An arginine stood on a helix of the target, phosphoglycerate mutase from Betaproteobacteria, with a glutamate beside it and a stretch of valine and leucine side chains beyond. A 63-residue minibinder was modelled against this site.

Target sequence: MLRHGDIDHDGRLIGLTDLPLTELGQQQLEHSWKRISNLAPVTCIATSPLQRCREFAVKQALSGSLTLKVDPRFAEMDFGGWDGQPVADLEQAHPGWGDALADGRLSPPGGETFEQFRTRALAGLADWMTEARGSHRLLVTHGGVITVLMAELLGTEFAVAKLMTVQRGGFVQLSMLEGHPAYLLRLESACAD

Starting binder: SRFDIYMHVLRNPNTSPSIVRFAVEHYVRDPSLTGAQRAEVRRQIREAAKDPRLRFLRAYENA

Here is the predicted structure of the unmutated complex.
Amino acid sequence: MLRHGDIDHDGRLIGLTDLPLTELGQQQLEHSWKRISNLAPVTCIATSPLQRCREFAVKQALSGSLTLKVDPRFAEMDFGGWDGQPVADLEQAHPGWGDALADGRLSPPGGETFEQFRTRALAGLADWMTEARGSHRLLVTHGGVITVLMAELLGTEFAVAKLMTVQRGGFVQLSMLEGHPAYLLRLESACAD
Amino acid sequence: SRFDIYMHVLRNPNTSPSIVRFAVEHYVRDPSLTGAQRAEVRRQIREAAKDPRLRFLRAYENA
Repeated sequence: MLRHGDIDHDGRLIGLTDLPLTELGQQQLEHSWKRISNLAPVTCIATSPLQRCREFAVKQALSGSLTLKVDPRFAEMDFGGWDGQPVADLEQAHPGWGDALADGRLSPPGGETFEQFRTRALAGLADWMTEARGSHRLLVTHGGVITVLMAELLGTEFAVAKLMTVQRGGFVQLSMLEGHPAYLLRLESACAD
Repeated sequence: SRFDIYMHVLRNPNTSPSIVRFAVEHYVRDPSLTGAQRAEVRRQIREAAKDPRLRFLRAYENA
């Protein structure tokens, strides 16, 4: 799974707000793609529909003649009224909002609940794992989606999966064998600043 | 399919002009499309070319 690169977030919480990658963000993804391509012959890409994921995925799918799936179920959480707000203001108004969100005690006004977010991300993964069975697969998505999917695939709690941080432009490689638990093979940062 | 990628790129107004150019340059060299698929891509190129940011698409309207 590859997390999109740098964006001009200005310390704000970004969900469905469709920000482009910065030049640095594009370079981060290009460097990570080179590393990923040396590890495995990727043949299938799935992506979030948001441009910070999708534009890179389109480029690589066309260049390498890969299959591409654009799936809205891999979009970042819909933060509703919190989208575009300074993270510092959210923390001040709702101390520990991340844990309260994950526990279902708090939800963004006009957005989705954490369980709705988790359910759609897992459904998207299940469908794509079936469609791309036996292939080397790349998912281009967001930090929240990666954490939810890692928790499920590794059979752990979301709070534990949150400790396995995937930085913007970084990736995680999992080994997925039928009848076996998933194994975390690599957790890679983008190039150093 | 690549046809679906071309259509997705041309229909989505949030796709950057550089990615649109990249996609249509691949399209014109793509031998795998049917005549019906090419006709549909040409239709979407003509529609997308109405965007001032994508005026370069006029060169591809008959590809």

All structures and outcomes here were predicted by computation, and none was tested by experiment.

That arginine was Arg54. At the start, the binder's first helix lay against it and against target Val58, Leu62, Leu68 and Val70. In the following loop, binder Asn14, Thr15 and Ser16 hydrogen-bonded to target Asp18, Arg54 and Glu55, respectively. The second helix rested on target Glu55, Lys59 and Leu62.

The first variant combined R2Q, H8E and R53E. In the binder's first helix, Arg2 had hydrogen-bonded to target Ser65, and His8 had leaned on target Arg54 and Val70; binder Arg53, in a loop, had no lasting contact. Relative to the start, the changes made the predicted interaction stronger, and this variant became the current lead. Glu8 formed a salt bridge with target Arg54 and still touched Val70, Gln2 met target Leu62, and binder Ile5 reached target Ala61. Pairing an acid with the arginine was a plausible cause, though it was not tested alone.

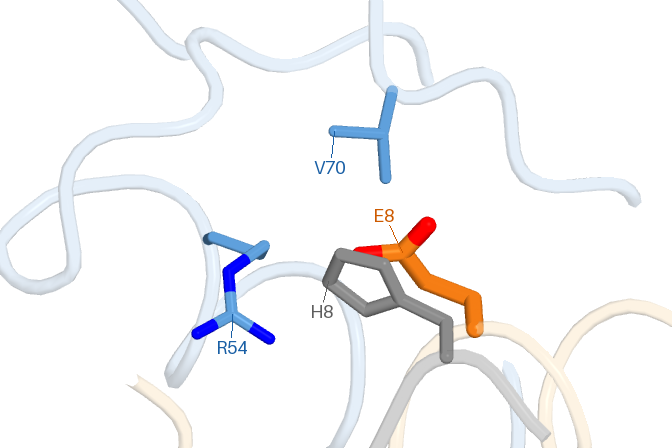
H8E beside target Arg54 and Val70, with the old side chain gray, the new one orange and target residues blue. Here and below, any dashes link polar atoms that lie close in one sampled model; the discussion ignores those that don't recur across predictions.

F22L changed a second-helix residue that had rested on target Lys59 and Leu62. As a variant of the current lead, it was predicted to be a stronger binder, and it was kept. Leu22 held the same partners, while binder Gln2 reached target Ser65, Glu8 added a backbone hydrogen bond with target Arg54, and Ile19 met target Val58. The smaller hydrophobic side chain may have let the helices settle closer to the target.

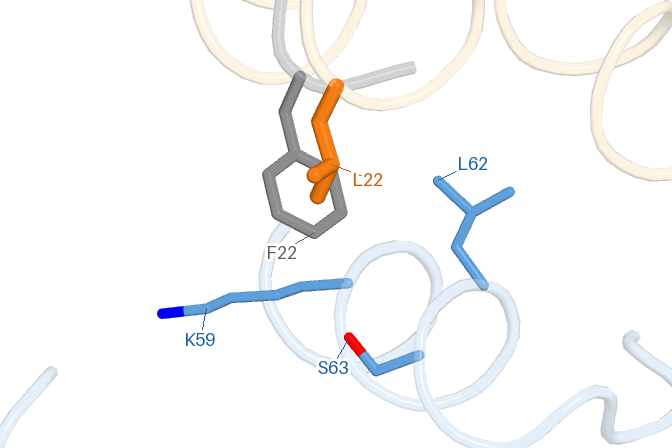
F22L with target Lys59, Leu62 and Ser63.

Next came N12D, L22I and H26N. The binder's loop residue Asn12 had touched target Arg54, Leu22 had touched target Lys59 and Leu62, and second-helix His26 had lain on that same leucine. With these changes in place, the binder was expected to bind far worse, and they were dropped. No reliable placement on the target emerged. A β-branched isoleucine and a short polar asparagine may have covered target Leu62 poorly, but the changes could not be separated.

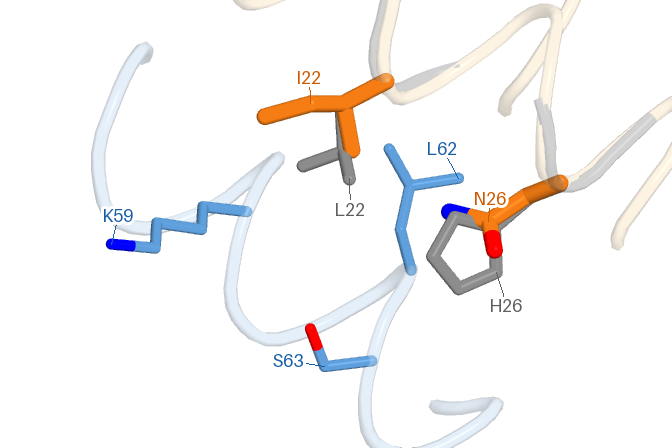
L22I and H26N laid onto the earlier design's pose, near target Lys59, Leu62 and Ser63.

I5V, S18K and R58K followed. First-helix Ile5 had sat against target Ala61, Leu62 and Leu68, while binder Ser18 and Arg58, in the second and fourth helices, had no regular partners. What the changes produced was tighter predicted binding, and all were carried forward. Val5 kept the same neighbours, Lys18 grazed target Gln26, and binder Ala23 reached target Leu62. A smaller side chain at position 5 may have eased the fit, though its share was unknown.

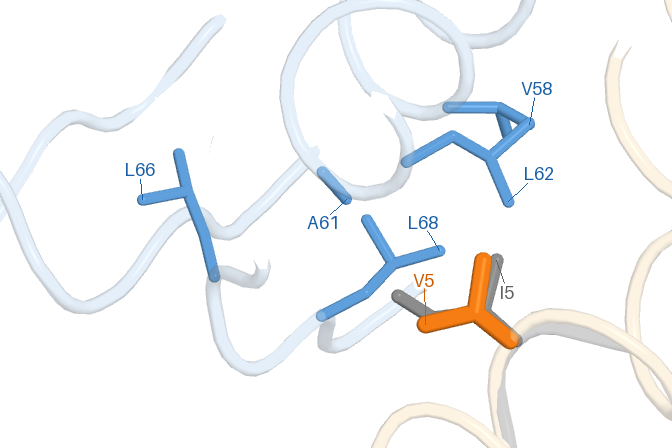
I5V among target Val58, Ala61, Leu62, Leu66 and Leu68.

N12D was then paired with A23I. Binder Asn12 had lain against target Arg54, and second-helix Ala23 against target Leu62. With both in place, the binder appeared in the model to outbind the current lead, and replaced it. Asp12 added a salt bridge to target Arg54, despite coming near the like charge of target Asp18, and Ile23 met target Val58. The binder shifted, its Gln2 leaving target Ala61, Ser65 and Leu66 to touch Thr67 and Leu68 and hydrogen-bond to the latter's backbone. Charge pairing, added hydrophobic bulk or both could have helped. The result also suggested that N12D alone had not caused the earlier loss.

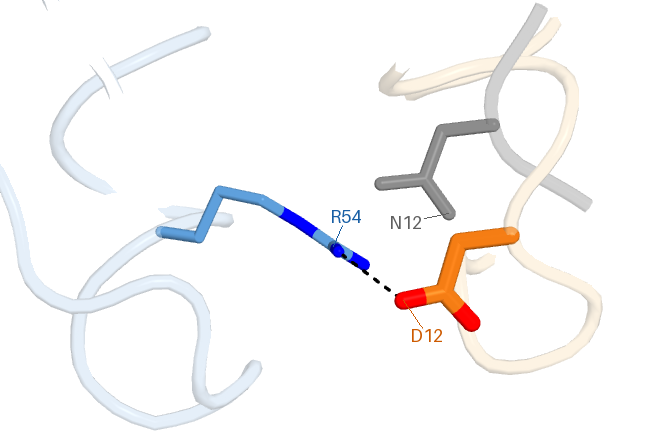
N12D beside target Arg54.

Another variant carried E8D, E25Q, E53K and A63F. Binder Glu8 had by now lost steady contact with the target, and second-helix Glu25 and loop residues Glu53 and Ala63 had none either. Relative to the current lead, the set made the computed interaction stronger, and it was adopted. None of the new residues engaged the target consistently, so the contacts did not explain the gain.

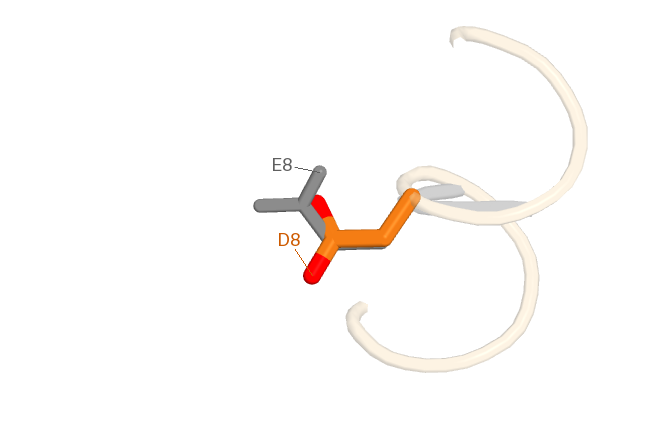
E8D, with no target residue close enough to be drawn.

D12G, I19V and I23K were tried together. Binder Asp12 had been salt-bridged to target Arg54; in the second helix, Ile19 had touched target Glu55 and Val58, and Ile23 had shared that valine. This variant was predicted to be a far weaker binder and was set aside. Its position on the target was uncertain. Losing the charge pair, trimming a hydrophobic contact and putting a charge beside target Val58 could each have contributed.

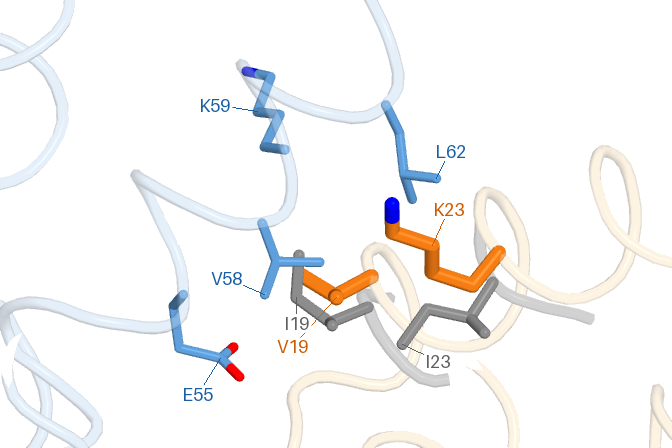
I19V and I23K laid onto the earlier design's pose, with target Glu55, Val58, Lys59 and Leu62.

Y60F removed the hydroxyl from a fourth-helix tyrosine that had made no sustained target contact. With it in place, the binder was expected to bind far worse, so Tyr60 stayed. The model found no dependable binding arrangement, and the interface contacts offered no explanation. The hydroxyl may have supported the binder's own fold.

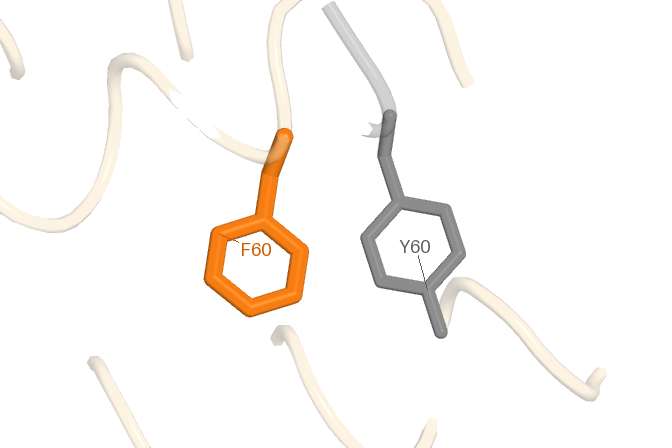
Y60F, with no target residue near enough to show.

Y6V and I19N altered the first and second helices. Binder Tyr6 had spanned target Val58, Leu62 and Leu68, and Ile19 had rested on target Glu55 and Val58. What the pair produced was much weaker predicted binding, and neither was kept. The variant could not be placed with confidence. Both changes reduced nonpolar surface facing target Val58, which was a likely reason.

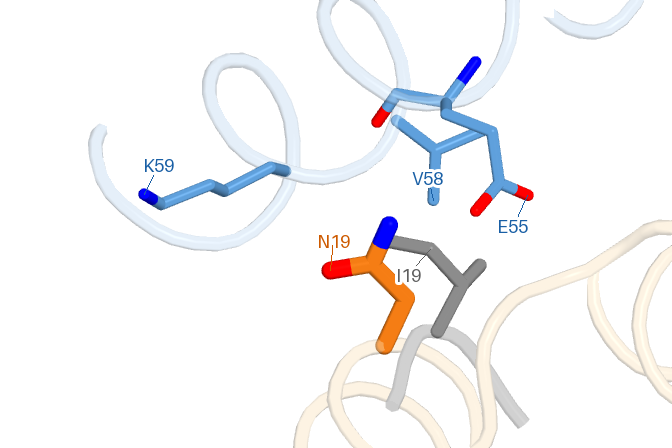
I19N laid onto the earlier design's pose, near target Glu55, Val58 and Lys59.

Y27L, V41L and K53R fell in the binder's second helix, third helix and a loop, all at positions without steady target contact. With them in place, the binder appeared in the model to roughly match the current lead, which was retained. The new residues also stayed off the target. Binder Tyr6 lost its contact with target Val58, at no evident net cost.

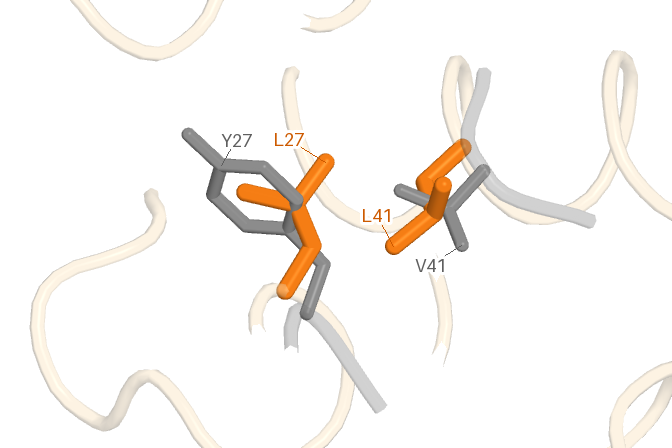
Y27L and V41L, with no target residue within drawing range.

The next variant held S16R, K18L and L22Q. Binder Ser16 had hydrogen-bonded to target Glu55 through both backbone and side chain, Lys18 had sat near the like-charged target Lys59, and Leu22 by now only brushed target Lys59 and Leu62. Relative to the current lead, the changes made the predicted interaction far weaker, and they were discarded. Arg16 lay against target Glu55 with a salt bridge in place of those hydrogen bonds, and binder Asn14 lost its bond to target Asp18. Leu18 had no stable partner, and Gln22 remained marginal. Disturbing the loop's close fit may have outweighed the more favorable charges.

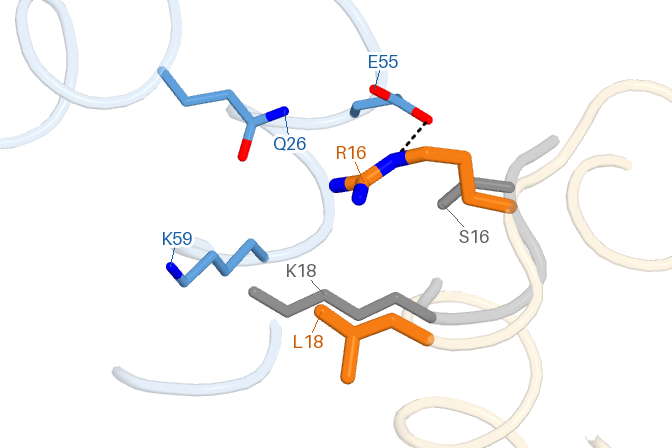
S16R and K18L with target Gln26, Glu55 and Lys59.

Y6M, D12H and I19V came next. Binder Tyr6 had covered target Val58, Leu62 and Leu68, Asp12 had paired with target Arg54, and Ile19 had touched target Glu55 and Val58. This variant was computed to be a weaker binder and was not kept. Met6 held the leucines but missed target Val58, and His12 met target Arg54 with a hydrogen bond instead of a salt bridge. Val19 kept its predecessor's partners, and binder Leu22 settled on target Lys59. The lost charge pair or aromatic ring may have mattered, although Tyr6 had earlier left target Val58 without evident penalty.

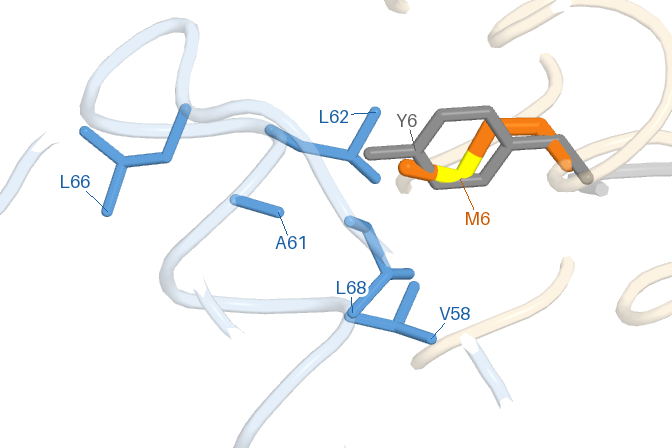
Y6M among target Val58, Ala61, Leu62, Leu66 and Leu68.

D51K reversed the charge of a binder loop residue with no regular target partner. With it in place, the binder was expected to bind about the same, and the current lead stood. Lys51 found no partner either, consistent with a position outside the interface.

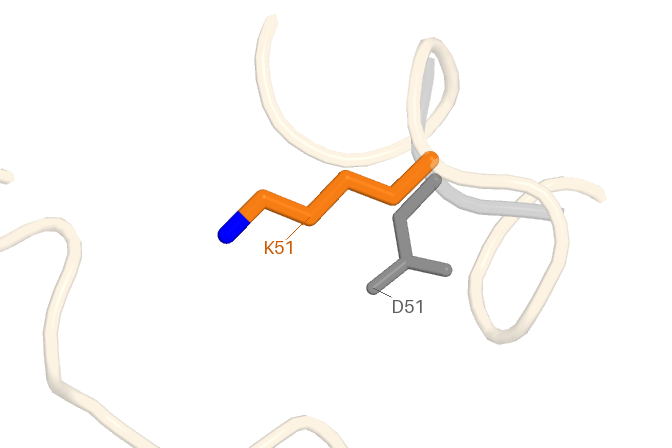
D51K, with no target residue close enough to appear.

S16Q was combined with I19K. Binder Ser16 had hydrogen-bonded to target Glu55, and Ile19 had lain across target Glu55 and Val58. What these changes produced was far weaker modelled binding, and they were dropped. No trustworthy complex emerged. Although lysine could in principle pair with the glutamate, the long polar side chains probably fitted poorly where a small serine and a hydrophobic isoleucine had been.

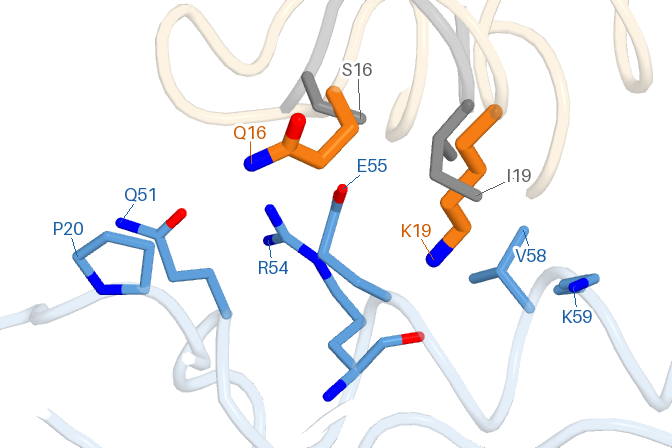
I19K and S16Q laid onto the earlier design's pose, with target residues including Arg54, Glu55, Val58 and Lys59.

Q2W, Y6R, V9W and D12Q ran along the first helix into the loop. Binder Gln2 had engaged target Thr67 and Leu68, and Tyr6 the target's Val58, Leu62 and Leu68. Binder Val9 had sat on target Arg54 and Val58, and Asp12 had paired with that arginine. With these changes in place, the binder appeared in the model to fall far short of the current lead, which stayed. Its placement was unresolved. Crowding by the tryptophans, a charge on the hydrophobic patch and the missing acid were all possible causes.

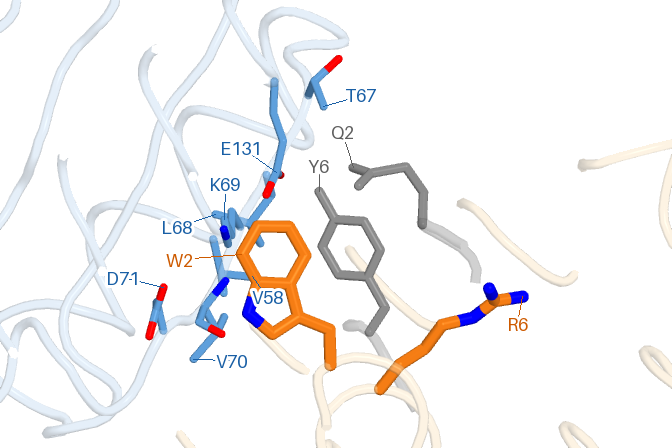
Y6R and Q2W laid onto the earlier design's pose, with target residues including Val58, Thr67, Leu68 and Val70.

Q2E, V9E and D12Y revisited that stretch, where binder Gln2 had bonded to the backbone of target Leu68, Val9 had touched target Arg54 and Val58, and Asp12 had supplied the salt bridge. Relative to the current lead, the changes made the predicted interaction far weaker, and none was carried forward. The model gave no reliable complex. An acid at position 9, against the nonpolar target Val58, may have been a poor substitute for the one removed from position 12, though no change was isolated.

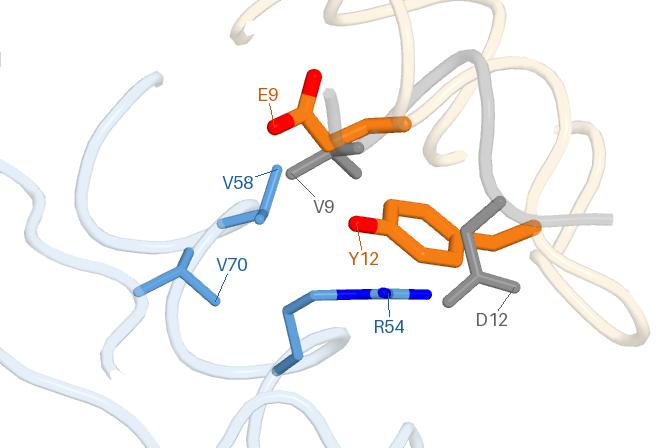
V9E and D12Y laid onto the earlier design's pose, with target Arg54, Val58 and Val70.

The best design overall was the sixth variant, which differed from the start by R2Q, I5V, H8D, N12D, S18K, F22L, A23I, E25Q, R53K, R58K and A63F. It was predicted to bind far better than the starting binder, and its interface was modelled with confidence.

Final binder: SQFDVYMDVLRDPNTSPKIVRLIVQHYVRDPSLTGAQRAEVRRQIREAAKDPKLRFLKAYENF

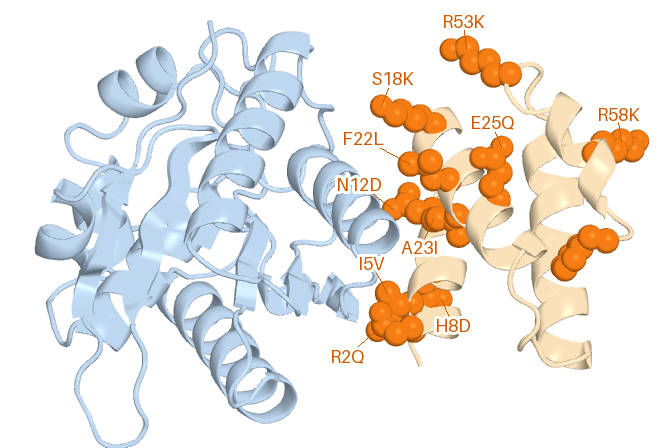
The whole final complex, with the target pale blue, the binder pale orange and side chains that differ from the start as orange spheres.

The predictions favored a binder that covered target Val58, Leu62 and Leu68 with largely nonpolar side chains: compact valines at positions 5 and 9, isoleucines at 19 and 23, and the rings of Tyr6 and His26. Leucine was preferred to phenylalanine at binder position 22, the only gain traced to a single change. At the polar end, the favored design set an acid at position 12 against target Arg54, with small hydrogen-bonding residues at 14, 15 and 16 facing target Asp18, Arg54 and Glu55. At the other end, binder Gln2 bonded to the backbone of target Leu68.

The predictions disfavored variants with polar or charged replacements at binder positions 6, 9, 19 or 23, long side chains at 16, or loss of the acid at 12, although each of these came with other changes. They also favored keeping binder Tyr60, which made no steady contact with the target yet could not lose its hydroxyl without a large drop in predicted binding.